Reshaping a helical minibinder against DevR

The binder covers a largely hydrophobic patch on the bacterial transcriptional regulator DevR (DosR). Two target helices and a short stretch of strand supply leucine, valine, alanine and tyrosine side chains, with more polar loops along the edge.

Target sequence: MQQRALRIAIIDDHEIVRSGLRHILEGDPEFDVVGEAADGPSGVAMVDAVRPDVVIVDVRLPSMQGDDVCRLIRERVPGTRILVLSAFGEDELVYRCLVAGAQGYVLKDIVHFDLKQSLKAVARGEAVLDPRVATVVVERLRHREAPGEFPLSPHQYSVLRLMAQGLSNKLIAERLFLSENTVKGYVQEVLRRLGARNRLEAVMIANRRGWLT

Starting binder, 70 residues: SEKKRKKIVKQLKELKRFAKKNGYEDEAIILRFLIETADKQSIELLEKIRKYMSEYLSGVDKDEIEKILQ

Modelled complex:
């Protein structure tokens, strides 16, 4: 039984990258490059119109970063799977794309990267993570005592906001649908991560840093 | 060894469930992806992830994290 060609779209702002990817794929009857775009907004619109099996997305794009592109495609075109390309040194963008839930993550290293095998795996719904990209994720984790640009998790931050409103652990637990013991743990960790000696000091630190607005 | 890899993967799955339960959604997503590709990652990398993730999550419930690492 002959399988039909995988329909591939490419979103990358560098023409030479798009041209190189196209040359690799167009010589192979298993693949059909059905669309290209040079930026995030036009890329999302193109994917929505074309509905490829897999879209190749550069992690860094003008106007709209790769993680936003991934989120929009997942929302609007759930039948399309996403393979993210990363350049060396794009640690934060790769991390954000990973949490946005693309199916595969590889480096822009065409010589050492089996693009076709990765596309086939992604099209089948298999996760793809180049070990060199995995190393980047690990180093990002090593340097993160808390997610994102703050030291607190979403639950820890929610607890901090309610602490600032003067709510008891019991009331916080009720508001967040958590146990009182879980909230107590969050309060202790909030204090530790902010370097605060007590709840008031934690709120004061967070307020000075602009996190309570 | 394959036995060591399987143990680490089991522990990572438990860390993922713990992270998700406690609102560390980003960390749970990262763990899921690494678990799904664990056969293609070195044991050394998997050990580092277990170490860093467990140290990070211990701030919520040290006893539960210690139990997971047994």
């Amino acid at each position: 039984m002959q399988q039909r060609a995988l329909r591939i779209a490419i979103i990358d702002d560098h023409e030479i990258v798009r041209s190189g990817l196209r040359h690799i794929l167009e010589g192979d009857p298993e693949f059909d490059v059905v669309g290209e775009a040079a930026d995030g907004p036009s890329g999302v619109a193109m994917v929505d119109a074309v509905r490829p099996d897999v879209v190749i997305v550069d992690v860094r794009l003008p106007s709209m970063q790769g993680d936003d592109v991934c989120r929009l495609i997942r929302e609007r075109v759930p039948g399309t799977r996403i393979l993210v390309l990363s350049a060396f040194g794009e640690d934060e963008l790769v991390y954000r794309c990973l949490v946005a839930g693309a199916q595969g993550y590889v480096l822009k290293d065409i010589v050492h990267f089996d693009l076709k095998q990765s596309l086939k795996a992604v099209a089948r719904g298999e996760a793809v993570l180049d070990p060199r990209v995995a190393t980047v994720v690990v180093e990002r984790l090593r340097h993160r005592e808390a997610p994102g640009e703050f030291p607190l998790s979403p639950h820890q931050y929610s607890v901090l906001r309610l602490m600032a409103q003067g709510l008891s652990n019991k009331l916080i637990a009720e508001r967040l649908f958590l146990s009182e013991n879980t909230v107590k743990g969050y309060v202790q960790e909030v204090l530790r991560r902010l370097g605060a000696r007590n709840r008031l000091e934690a709120v004061m630190i967070a307020n000075r840093r602009g996190w309570l607005t | 060894s394959e036995k060591k890899r399987k143990k680490i993967v089991k522990q990572l799955k438990e860390l993922k469930r713990f992270a998700k339960k406690n609102g560390y959604e980003d960390e749970a997503i990262i763990l899921r992806f690494l678990i799904e590709t664990a056969d293609k990652q070195s044991i050394e990398l998997l050990e580092k992830i277990r170490k860093y993730m467990s140290e990070y999550l211990s701030g919520v419930d040290k006893d539960e994290i210690e139990k997971i690492l047994q």

The binder's second helix lies across target L98, V99 and A127 to L129, while its third follows the target from A134 to P147. All structures and effects described here come from computation, not from experiment. Every mutation is in the binder and is made on, and compared with, the best design so far.

1. D26→I gives a poorer predicted binder. The aspartate, early in helix 2, rests against target V99, so a hydrophobic replacement might seem a natural match. With isoleucine, however, the complex cannot be modelled with confidence, and there are no reliable new contacts to interpret. Aspartate often stabilizes the first turn of a helix, a role it may have here. The starting design is kept.

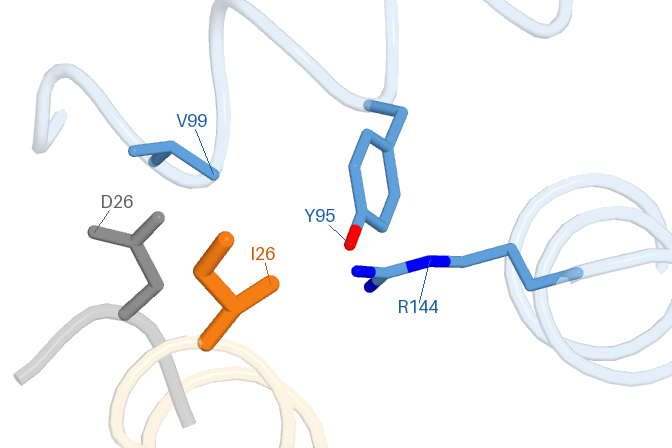
D26→I near target Y95, V99 and R144, with the old side chain in gray, the new one in orange and target residues in blue. The close-ups each come from a single predicted structure, whose polar contacts are dashed; only those that persist from model to model count as bonds in the text.

2. L34→F makes the modelled interaction much stronger. Leucine at this helix 2 position reaches only target L129. Phenylalanine keeps that contact and extends to target A134, V137 and V138, while binder L45 gains a contact with target T135. The ring probably fills nonpolar space between L129 and the neighboring target helix. This becomes the best design so far.

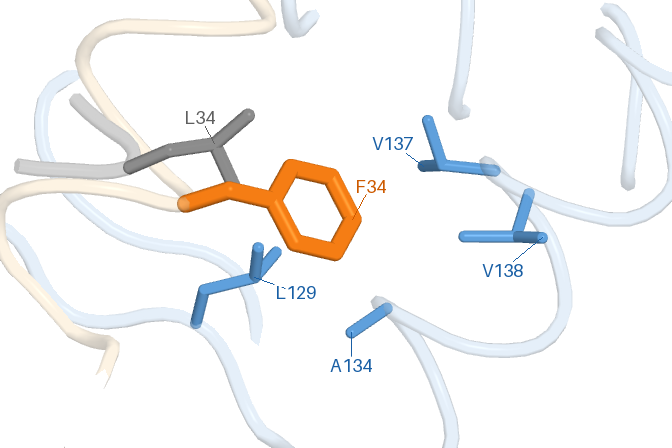
L34→F with target L129, A134, V137 and V138.

3. T37→V is computed to be strongly unfavorable. Threonine, near the end of helix 2, lies against target A127, V128 and L129, whereas valine loses touch with V128. The two side chains have almost the same shape, so the result suggests that the hydroxyl matters, although no hydrogen bond from it to the target is identified. T37 stays.

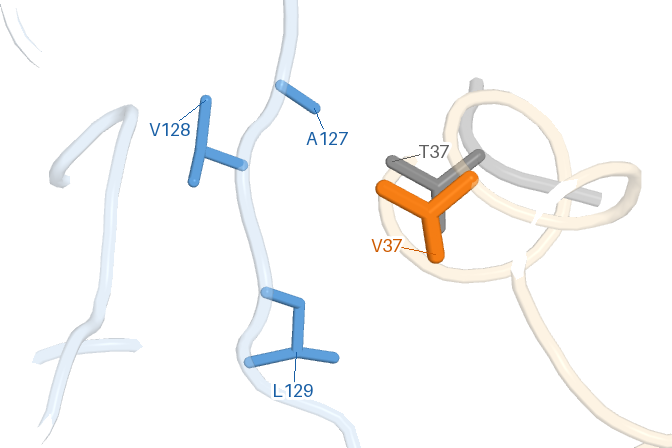
T37→V beside target A127, V128 and L129.

4. K48→Y ranks far worse. The helix 3 lysine leans on target V138, and the tyrosine variant yields no trustworthy binding pose. A flexible, positive side chain may suit this spot beside the acidic target E139 better than a rigid ring does, but that is only an inference. The lysine is retained.

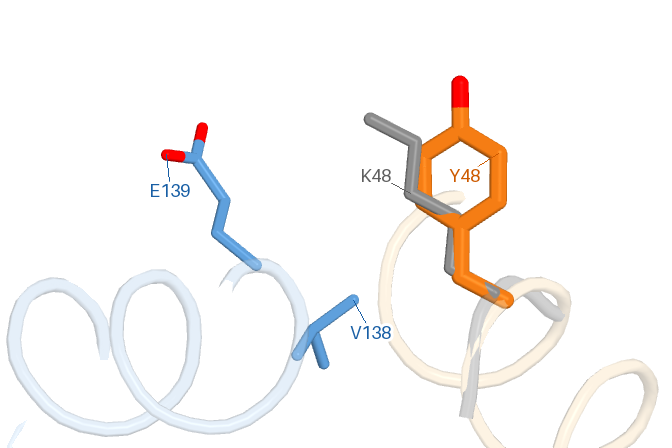
K48→Y near target V138 and E139.

5. F34→I + I49→W is strongly disfavored by the calculation. I34 only grazes target L129 and A134, while W49 in helix 3 adds target V137 and L141 to the isoleucine's contact with V138. Binder N22 gains a backbone hydrogen bond to target H155, but binder I29, I30 and L45 part from target L98, L141 and V138, respectively. The bulky tryptophan may shift the helices out of position, though the two mutations cannot be judged separately here. Neither is kept.

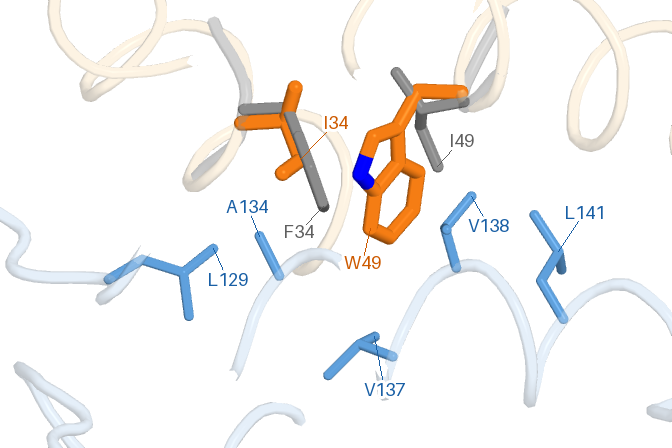
F34→I + I49→W with target L129, A134, V137, V138 and L141, the old binder superimposed on the new pose.

6. M53→F leaves the modelled interaction much weaker. Both side chains meet target L141 from helix 3, and the differences appear elsewhere: binder I29 loses target L98, binder Y52 loses target V138, and binder Y56 loses target R144. Methionine can bend to fit a narrow space, whereas the ring probably pushes its surroundings apart. M53 remains.

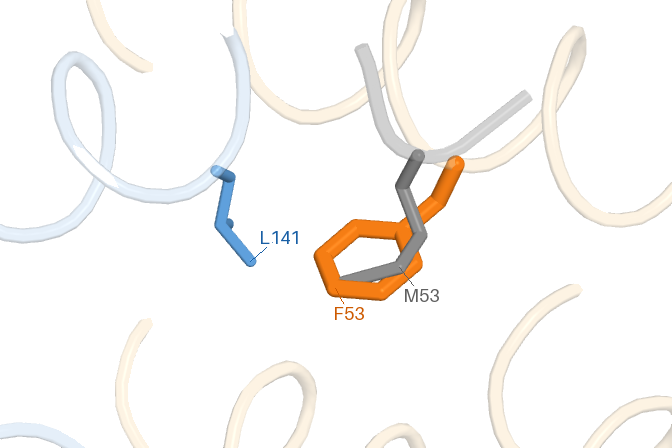
M53→F next to target L141.

7. F34→W produces a far poorer predicted binder. Tryptophan touches the same target residues as phenylalanine, namely L129, A134, V137 and V138, so the contacts do not explain the decline. The indole may be too large for the site, or its polar NH may be poorly accommodated. Phenylalanine is kept.

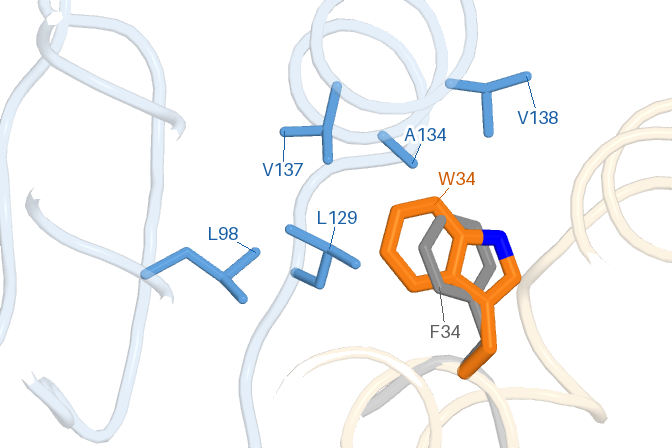
F34→W among target L98, L129, A134, V137 and V138.

8. L45→A ranks worse. Leucine in helix 3 spans target A134, T135 and V138, but alanine scarcely reaches V138. Binder I49 also loses target V138, and binder Y56 loses target A146. The leucine's nonpolar bulk appears to help seat helix 3 against the target helix, and it stays.

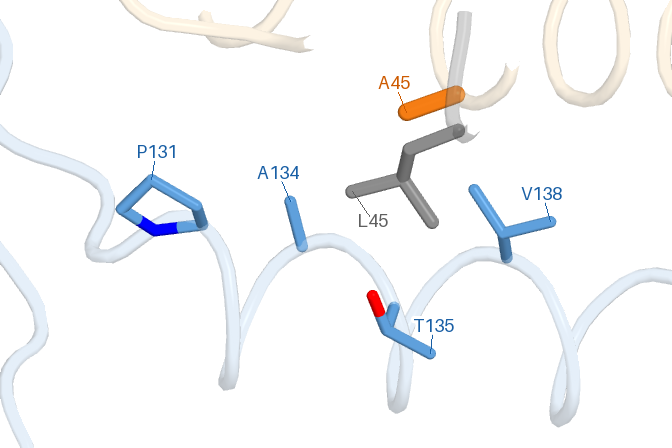
L45→A with target P131, A134, T135 and V138.

9. I49→L is computed to be favorable. Both isomers contact target V138, and no new contact accounts for the gain. Indeed, binder F33 loses target L129, and binder K48 no longer leans on target V138. Leucine generally suits a helix better than the β-branched isoleucine, which may be the reason. The best design so far now carries F34 and L49.

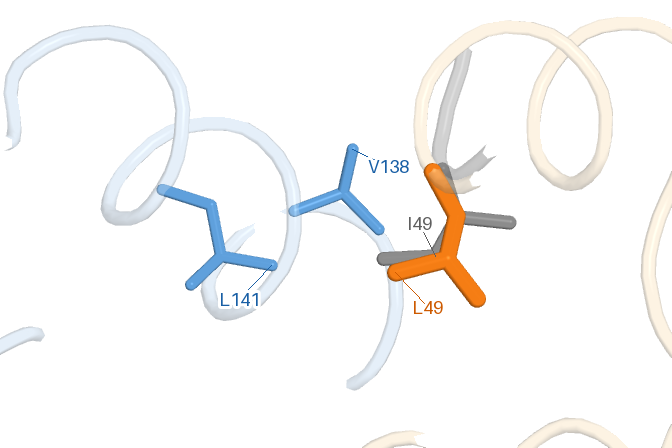
I49→L near target V138 and L141.

10. F34→I + Y56→F ranks about the same. I34 makes only glancing contact with target L129 and V138. F56, late in helix 3, keeps target R144, E145 and P147 but loses A146, and binder E27 no longer rests on target R144. The unchanged ranking despite these losses shows that a ring at 34 is not indispensable in this combination. It also cautions against blaming I34 alone for design 5. Neither mutation is adopted.

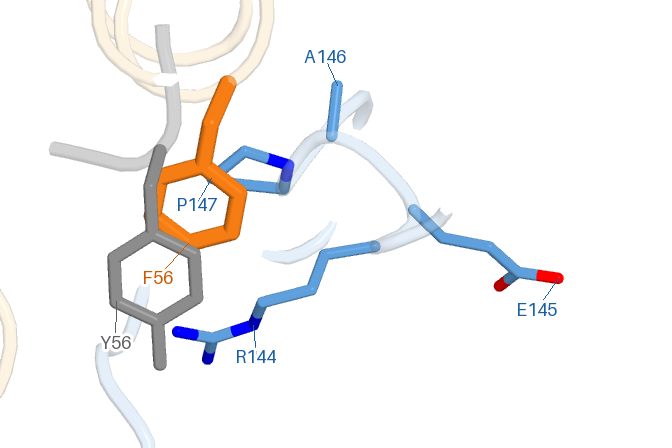
Y56→F, one of this design's two mutations, with target R144, E145, A146 and P147.

11. K20→E + F33→I is a better predicted binder. Position 20, in helix 1, has no persistent target contact as either lysine or glutamate. In helix 2, I33 keeps target L98, Y105 and A127, gives up the polar Q103 and picks up L129. Isoleucine may fit this nonpolar surface more closely, but the charge reversal could also act indirectly, so the credit cannot be divided. Both mutations enter the best design so far.

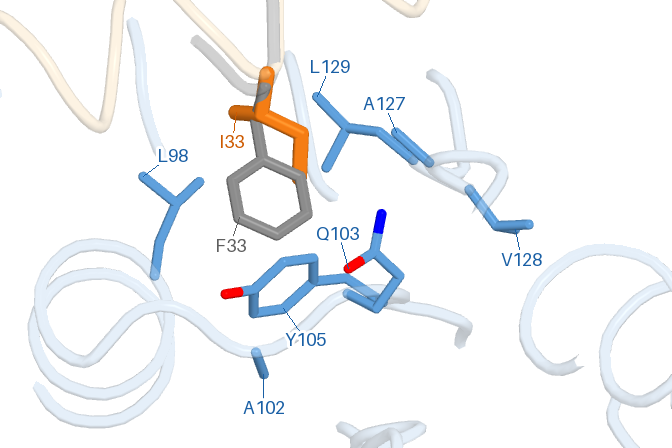
F33→I with target L98, Y105, A127, L129 and their neighbors.

12. Y56→F, now on its own, is computed to be about neutral. Phenylalanine still lies along target R144, A146 and P147, losing only E145. The ring seems to supply the useful contact with this loop, with little help from the hydroxyl. Tyrosine is retained. If the mutation was equally neutral in design 10, then F34→I cost little there, with L49 present.

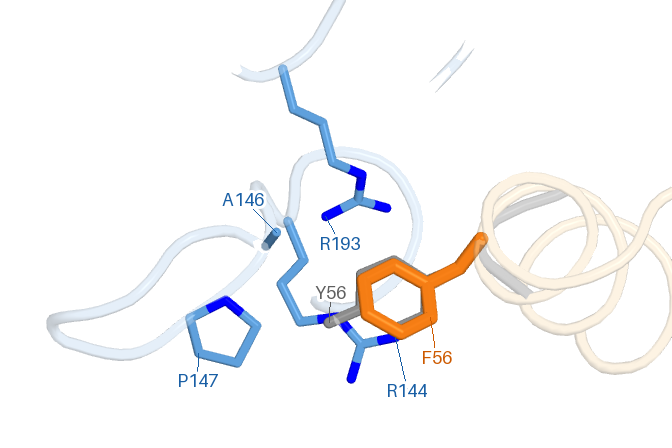
Y56→F near target R144, A146, P147 and R193, the old binder superimposed on the new pose.

13. Q41→R makes the modelled interaction weaker. Glutamine, in the loop between helices 2 and 3, forms a hydrogen bond to the backbone of target L129. Arginine preserves this bond and also touches target A134. However, binder I33 loses target Y105 and A127, and binder I30 trades target L141 for V137. Making room for the longer side chain may displace helix 2. Q41 stays.

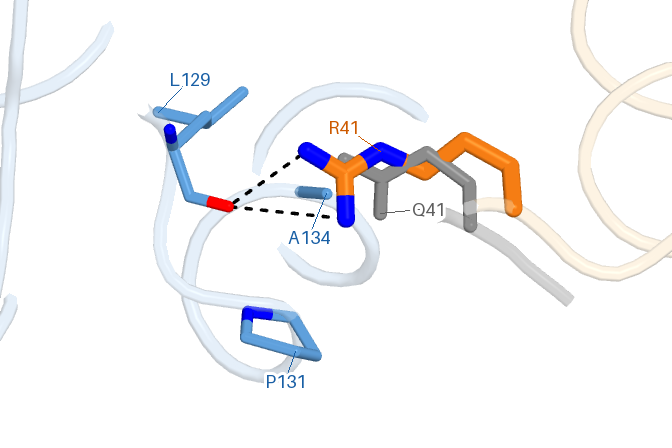
Q41→R with target L129, P131 and A134.

14. Q41→F is strongly disfavored by the calculation. The ring lies against target L129, P131 and A134 but cannot form the hydrogen bond, and binder I33 again loses target A127. Together with design 13, this suggests that the position needs both a polar group for the target backbone and a modest size. Glutamine is kept.

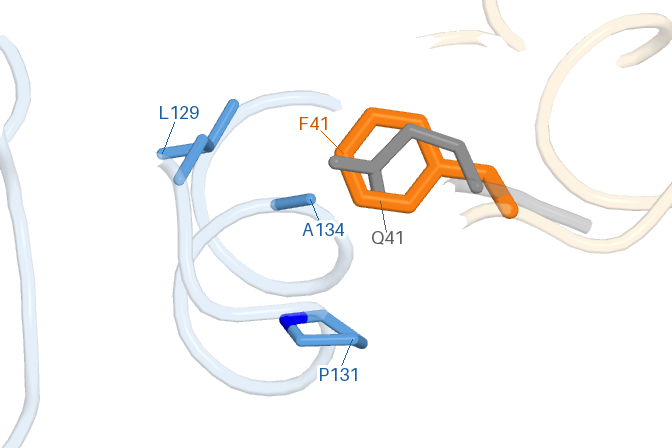
Q41→F with target L129, P131 and A134.

15. I33→V + G59→L is computed to be unfavorable. V33 keeps target L129 but no longer reaches L98, Y105 or A127. At the end of helix 3, glycine only brushes target G148, whereas leucine meets target A146 and P147. Binder K21 gains a backbone hydrogen bond to target Y186, and binder N22 touches target S153 and forms a main-chain hydrogen bond with target H155. These peripheral gains may fail to offset the losses at 33, although neither mutation is tested alone. Both are discarded.

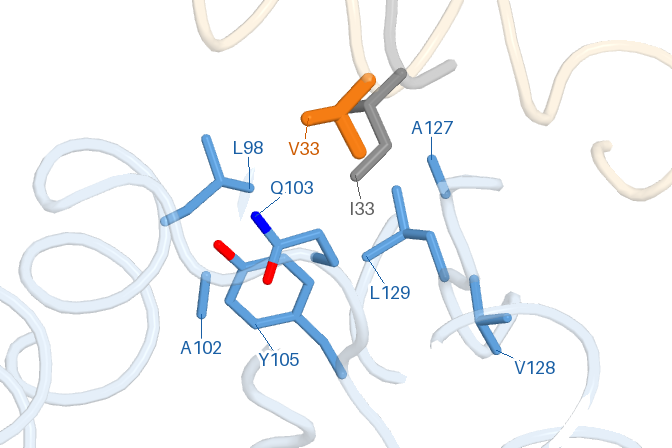
I33→V, one of this design's two mutations, with target L98, Y105, A127, L129 and their neighbors.

The best design overall is design 11, which carries K20→E + F33→I + L34→F + I49→L. It is a far better predicted binder than the start, and its interface is modelled with confidence.

Final binder: SEKKRKKIVKQLKELKRFAEKNGYEDEAIILRIFIETADKQSIELLEKLRKYMSEYLSGVDKDEIEKILQ

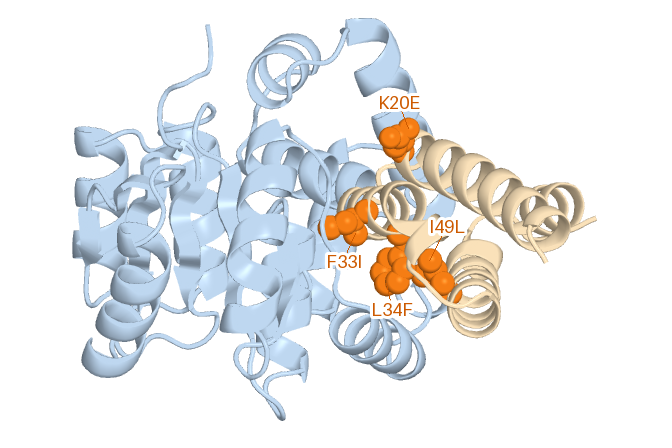
The final complex, with the target in pale blue, the binder in pale orange and side chains that differ from the start as orange spheres.

Against this target, the predictions favor a closely fitted hydrophobic face on two helices. In binder helix 2, I29, I30 and I33 cover the target surface around L98 and V99, with I33 favored in combination with E20. Phenylalanine at 34 bridges target L129 and the helix bearing V138, and it outranks leucine and tryptophan, although isoleucine is tolerated in one combination. Binder helix 3 does best with leucines at 45 and 49 against target V138, a flexible methionine at 53 against target L141, and either tyrosine or phenylalanine at 56 along the target loop from R144 to P147.

The predictions also favor keeping the polar residues around this face: binder D26, T37 beside target A127 to L129, and Q41 with its hydrogen bond to the target backbone. In the final model, binder E27 and K48 form salt bridges with target R144 and E139, respectively. The changes to avoid, by these calculations, are greasier replacements at 26, 37, 41 and 48, arginine at 41, tryptophan at 34, phenylalanine at 53 and alanine at 45. Tryptophan at 49 and valine at 33 are also suspect, though each appears only alongside another mutation.